# A minibinder against phospholipase A2

The target is a phospholipase A2 from Sarcopterygii, a member of an enzyme family that hydrolyses phospholipids.

Target sequence: MKLLTCLATIYVLAVAMVHGNMFQYGSMIYVTTRRNILTDYNSYGCYCGTSGRGQPIDATDRCCQKHDCCYERLIAQGCKPKTETYKFHLKQGGISCIASTRKRCEKLICCDLAAALCFRRASKSYKKSNHYYSSSKCTGTKPQC

The site has two parts. A mostly helical stretch runs from His19 to Thr39 and includes Phe23, Ser27, Tyr30, Val31 and Leu38, while a separate loop runs from Thr85 to Gly94. The binder has 63 residues and meets the site mainly through its first and third helices.

Starting binder sequence: QLSKEDFKLWEEFMEILYELVQEIDKGNEDAKEKFKDKLKKMIKKVKNPEMLKFFKNFLELIE

Plausible as they may look, all structures and binding effects described here are computed predictions, not measurements. Each step mutates the best design so far and is compared with it.

## Helix 1 along the site

The first step is L17H. The binder's Leu17, in helix 1, rests against the target's Val31. The predicted affinity conferred by L17H trails that of the starting design by a wide margin, and the mutation is dropped. The histidine keeps Val31, reaches Phe88 and hydrogen bonds to Ser27, while the binder's Glu50 picks up the target's His19. Burying a polar ring among hydrophobic groups may cost more than the hydrogen bond returns.

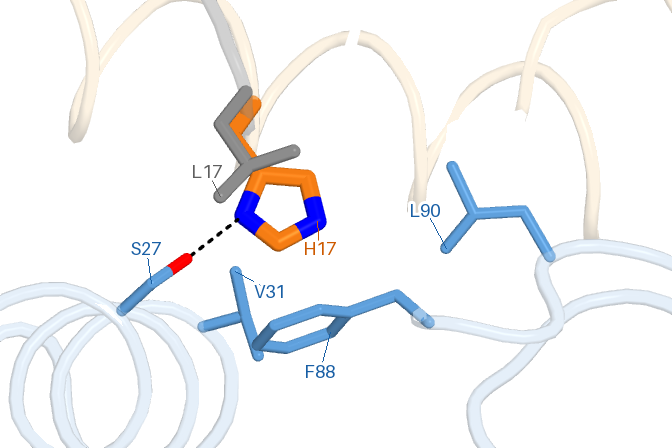
L17H beside the target's Ser27, Val31, Phe88 and Leu90, with the old side chain in gray, the new one in orange and target residues in blue. These views use one predicted model apiece and draw its polar contacts as dashes; a bond that most other predictions lack is treated as absent in the text.

The next step pairs D25F with E63D. Asp25 in helix 1 makes backbone-mediated hydrogen bonds with the target's Gln92 and Gly93, and the C-terminal Glu63 grazes the target's Lys87. Probably, going by the prediction, the pair leaves the binder holding the target less tightly, so it is not kept. Phe25 lies against Gly94 without the hydrogen bonds, and Asp63 has no lasting contact. Losing a polar link to exposed backbone is a plausible cause, though the two mutations cannot be separated.

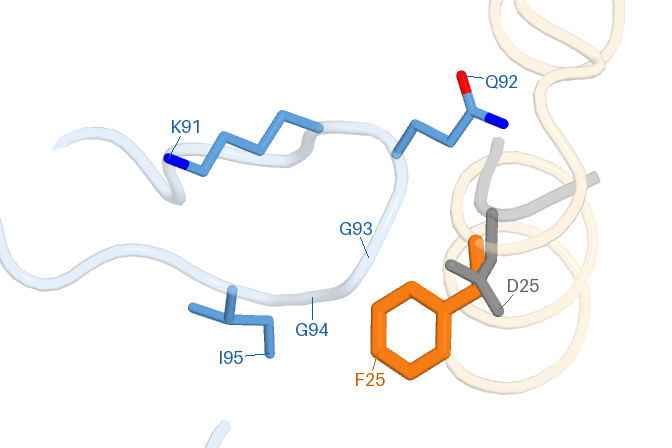
D25F with the target's loop from Lys91 to Ile95.

L20I alters a helix 1 leucine that sits against the target's Leu90. One would expect this variant to bind more weakly than the best design so far, which stays in place. Ile20 makes no consistent contact, and the binder's Met14 also loses the target's Asn36. Isoleucine is equally hydrophobic but branches closer to the backbone, so its shape may not allow it to reach Leu90.

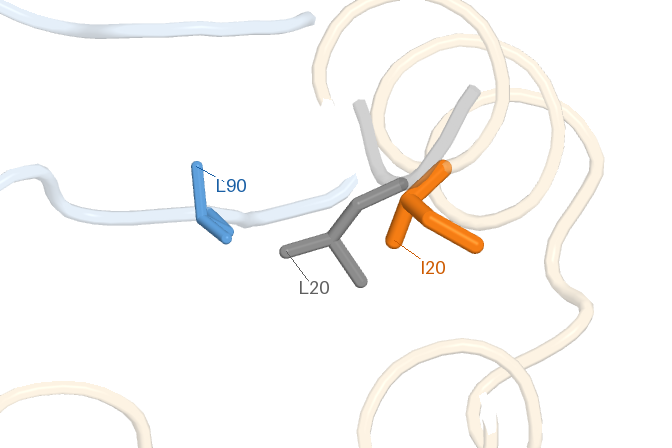
L20I and the target's Leu90.

F7Q and M14F come together, both in helix 1. Phe7 covers the target's Leu38, and Met14 lies against its Tyr30 and Asn36. The variant behaves in the model as a severely compromised binder and is discarded. It cannot be placed reliably on the target, so there are no new contacts to interpret. Removing a hydrophobic partner for Leu38 could be responsible, as could forcing a rigid ring in beside Tyr30.

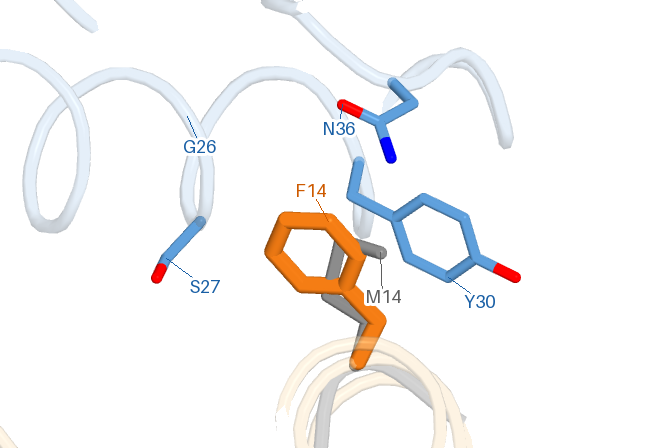
M14F among the target's Gly26, Ser27, Tyr30 and Asn36.

## Around the target's Phe23

F54Y adds a hydroxyl to a helix 3 ring that contacts the target's Phe23 and Gln24. Against the best design so far, its predicted binding is about equivalent, and Phe54 stays. The tyrosine keeps both contacts and hydrogen bonds to Ser27. The new bond may do little more than repay the cost of taking the hydroxyl out of water.

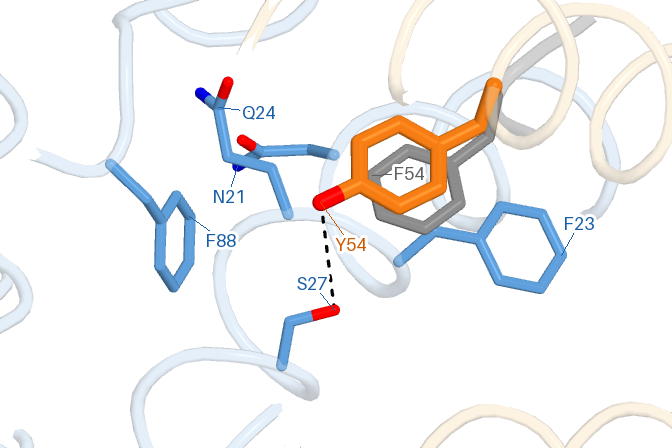
F54Y with the target's Asn21, Phe23, Gln24, Ser27 and Phe88.

L2I changes a residue in the binder's N-terminal loop that also touches the target's Phe23. The computed affinity roughly equals that of the best design so far, and the mutation is not adopted. Ile2 still meets Phe23, although the binder's Met14 slips off the target's Asn36. A terminal loop probably accommodates a change in branching more easily than a helix does.

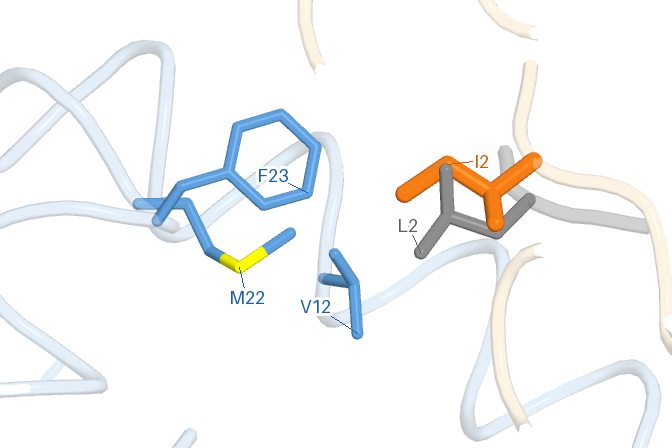
L2I near the target's Val12, Met22 and Phe23, with the old binder laid onto the new pose.

The following step combines M14K and F54A. Met14 contacts the target's Tyr30 and Asn36, and Phe54 its Phe23 and Gln24. In all likelihood, the model suggests, the pair leaves the binder far less tightly bound, and neither mutation is kept. Lys14 retains only Tyr30 and Ala54 only Phe23, and the binder shifts on the target. Its Leu2, Phe7 and Trp10 lose the target's Phe23, Leu38 and Gly26 respectively, while new contacts form with the target's Met17, Phe23 and Gly93. The gap left by the ring could unseat the binder, as could a positive charge near the target's Arg34 and Arg35.

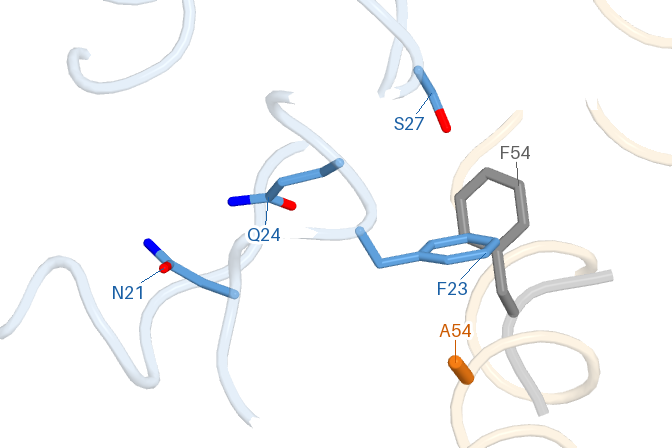
F54A with the target's Asn21, Phe23, Gln24 and Ser27.

## The target's loop from Tyr86 to Gln92

E11D and I24T both shorten helix 1 side chains. Glu11 only brushes the target's Asn36, whereas Ile24 sits against its Leu90 and Lys91. One would expect weaker binding from this variant than from the best design so far, so it is set aside. Asp11 remains marginal and Thr24 keeps both partners. The binder's Glu63 gains contacts with the target's Lys87 and His89, and Met14 loses Asn36. Threonine offers Leu90 less hydrophobic surface, and both new residues are poorer helix formers, so either mutation may contribute.

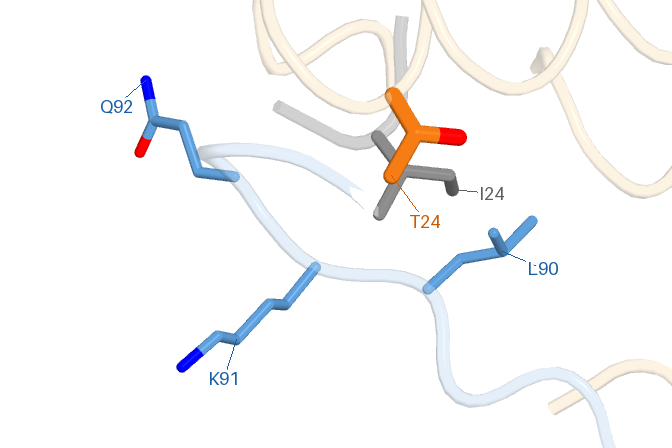
I24T with the target's Leu90, Lys91 and Gln92.

I24F puts an aromatic ring in place of the same isoleucine, next to the target's Leu90 and Lys91. The variant is modelled as a compromised binder, and Ile24 stays. Phe24 touches the same residues, so the contacts do not explain the loss. The position may be sensitive to shape as well as hydrophobicity.

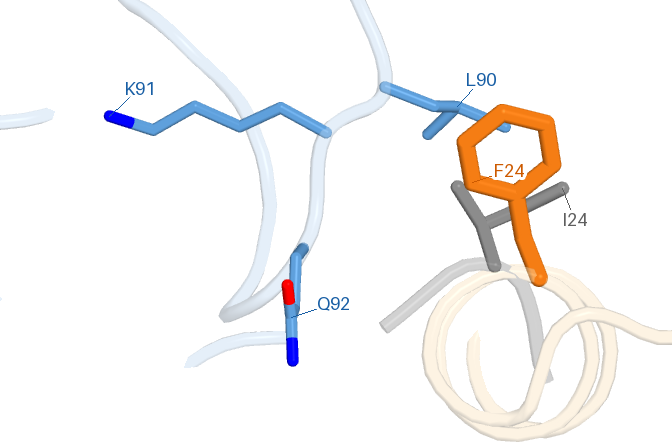
I24F against the target's Leu90, Lys91 and Gln92.

L61Q changes a leucine near the end of helix 3 that has only glancing contact with the target's Tyr86 and Lys87. Compared with the best design so far, it is predicted to bind more strongly, and it is carried forward. Gln61 lies along Lys87 and hydrogen bonds to the backbone of Phe88. Loops often leave backbone groups available for pairing, and a glutamine amide can probably use them where leucine cannot.

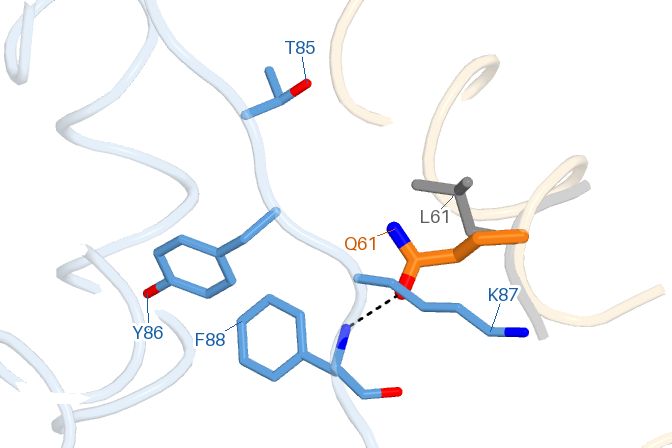
L61Q beside the target's Thr85, Tyr86, Lys87 and Phe88.

E11L, made on the design carrying L61Q, replaces the glutamate that brushes the target's Asn36. Its predicted affinity is about level with that of the best design so far, and Glu11 stays. Leu11 makes just as little contact. The position seems too peripheral for added hydrophobic surface to find a partner.

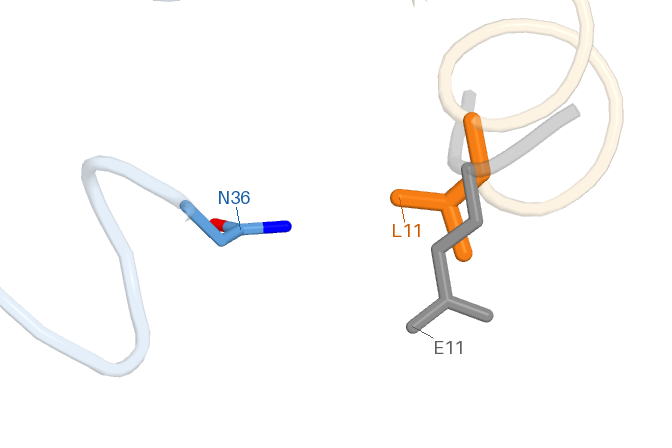
E11L and the target's Asn36.

I24L and Q61M are tried together. Ile24 contacts the target's Leu90 and Lys91, and Gln61 contacts its Lys87 and the Phe88 backbone. The pair probably leaves the binder attached less tightly, according to the prediction, and is dropped. Leu24 loses Lys91, and the binder's Leu20 loses Leu90, although Asp25 gains a backbone hydrogen bond to the target's Gln92. Met61 touches Lys87 and Phe88 but lacks the hydrogen bond. Both poorer packing and the missing amide fit the earlier steps, and neither can be singled out.

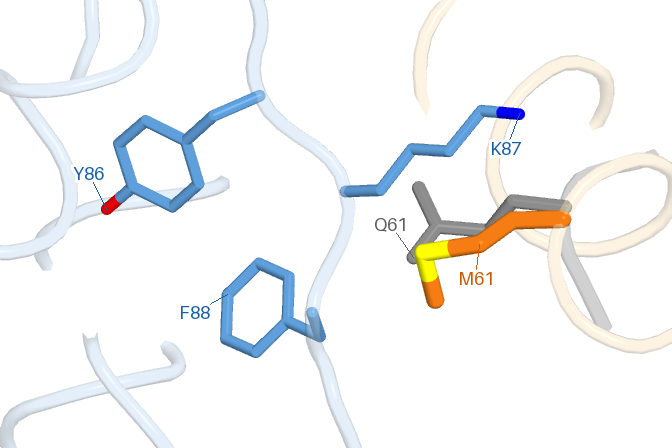
Q61M with the target's Tyr86, Lys87 and Phe88.

## Helix 1 beside the target's Tyr30

E15S is paired with K26Q. The binder's Glu15 hydrogen bonds to the target's Tyr30 and forms a salt bridge with Arg34, while the binder's Lys26 just reaches the target's Gln92. One would expect this variant to bind about as tightly as the best design so far, which is retained. Ser15 gives up both polar interactions and only skims Tyr30, and Gln26 remains marginal. The salt bridge may be worth little because water competes for it, unless K26Q is masking a loss.

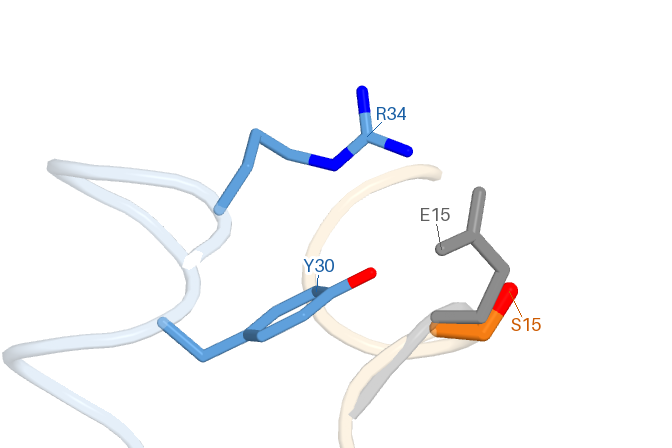
E15S with the target's Tyr30 and Arg34.

M14Q replaces the methionine lying against the target's Tyr30 and Asn36. The variant behaves computationally as an improved binder and becomes the best design so far. Gln14 keeps both contacts, and the binder's Glu15 now also rests against Tyr30. No new hydrogen bond accounts for the gain. A flexible, uncharged amide may suit this partly polar surface, which is consistent with the phenylalanine and lysine variants, though each of those carries a second mutation.

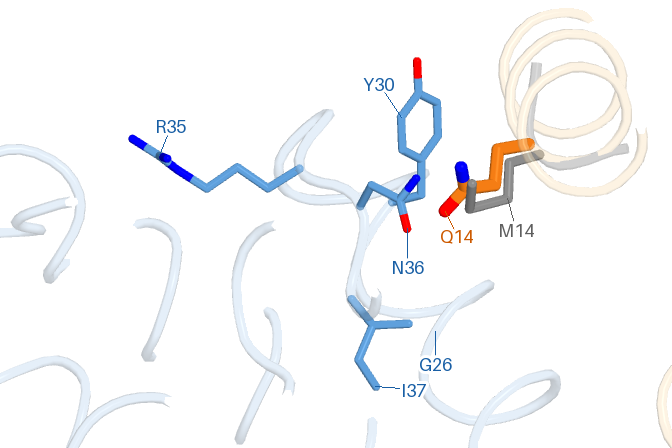
M14Q among the target's Gly26, Tyr30, Arg35, Asn36 and Ile37.

## Helix 3 and the loop before it

I62V trims a helix 3 residue that has no persistent contact with the target. Set against the best design so far, the variant is equivalent in predicted binding, and Ile62 stays. Val62 is also clear of the target, which probably explains why the change matters so little.

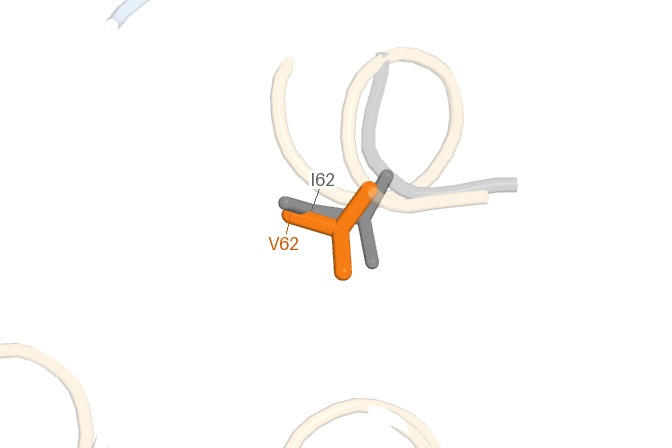
I62V, with no target residue close enough to be drawn.

N48E and F54H are introduced together. Asn48, in the loop before helix 3, grazes the target's Phe23, and Phe54 contacts its Phe23 and Gln24. The predicted affinity conferred by the pair exceeds that of the best design so far, and both are kept. Glu48 remains marginal. His54 preserves the ring contacts and hydrogen bonds to Ser27 and the Phe23 backbone. The binder's Glu50 also meets Phe23, and Gln61 gains a hydrogen bond to the target's Tyr86 backbone. Since tyrosine reaches Ser27 without a predicted benefit, histidine's backbone bond or smaller ring may matter, but a contribution from N48E cannot be excluded.

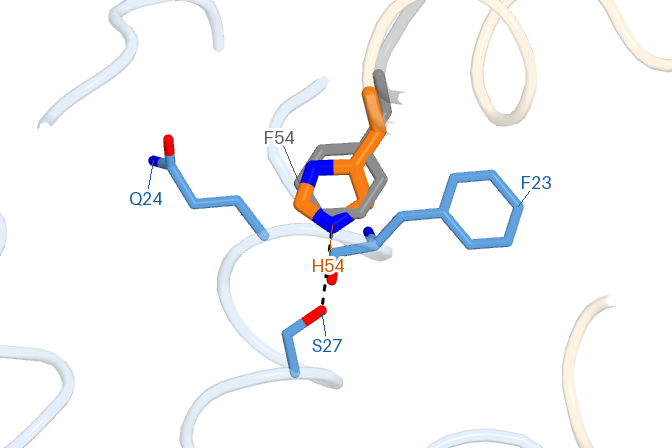
F54H with the target's Phe23, Gln24 and Ser27.

## The resulting interface

The best design overall carries M14Q, N48E, F54H and L61Q. It is predicted to bind much more strongly than the starting design, with a confidently modelled interface.

Final binder sequence: QLSKEDFKLWEEFQEILYELVQEIDKGNEDAKEKFKDKLKKMIKKVKEPEMLKHFKNFLEQIE

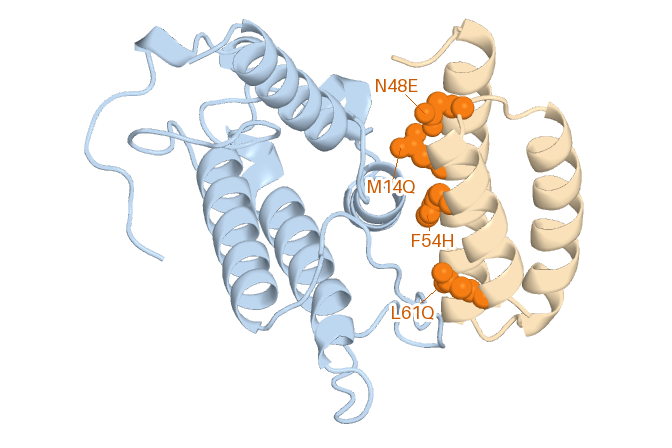
The whole final complex, with the target in pale blue, the binder in pale orange and the side chains that differ from the start as orange spheres.

## What this target wants from a binder

The predictions favor a hydrophobic face on helix 1, with leucine at binder position 17 against the target's Val31, and leucine at 20 and isoleucine at 24 against its Leu90. Phe7 and Trp10 cover the target's Leu38, and Leu2, Trp10 and Met51 gather around its Phe23. The binder's Tyr18, Val21 and Phe58 complete the packing, though they, Trp10 and Met51 are never mutated.

Around that core, the predictions favor well-placed polar groups: glutamine at 14 beside the target's Tyr30 and Asn36, glutamine at 61 for the Tyr86 and Phe88 backbone, and probably aspartate at 25 for the Gly93 backbone. Position 54 appears to need a ring, with histidine preferred when accompanied by Glu48. Binder positions 2, 11, 15, 26 and 62 look more tolerant.

The predictions disfavor histidine at 17 and reshaping the side chains at 20 and 24. On the weaker evidence of paired mutations, they also argue against removing the rings at 7 and 54 or placing a bulky or positive residue at 14. An added hydrogen bond is not enough by itself, and seems to help most when it reaches the target's backbone and leaves the hydrophobic packing intact.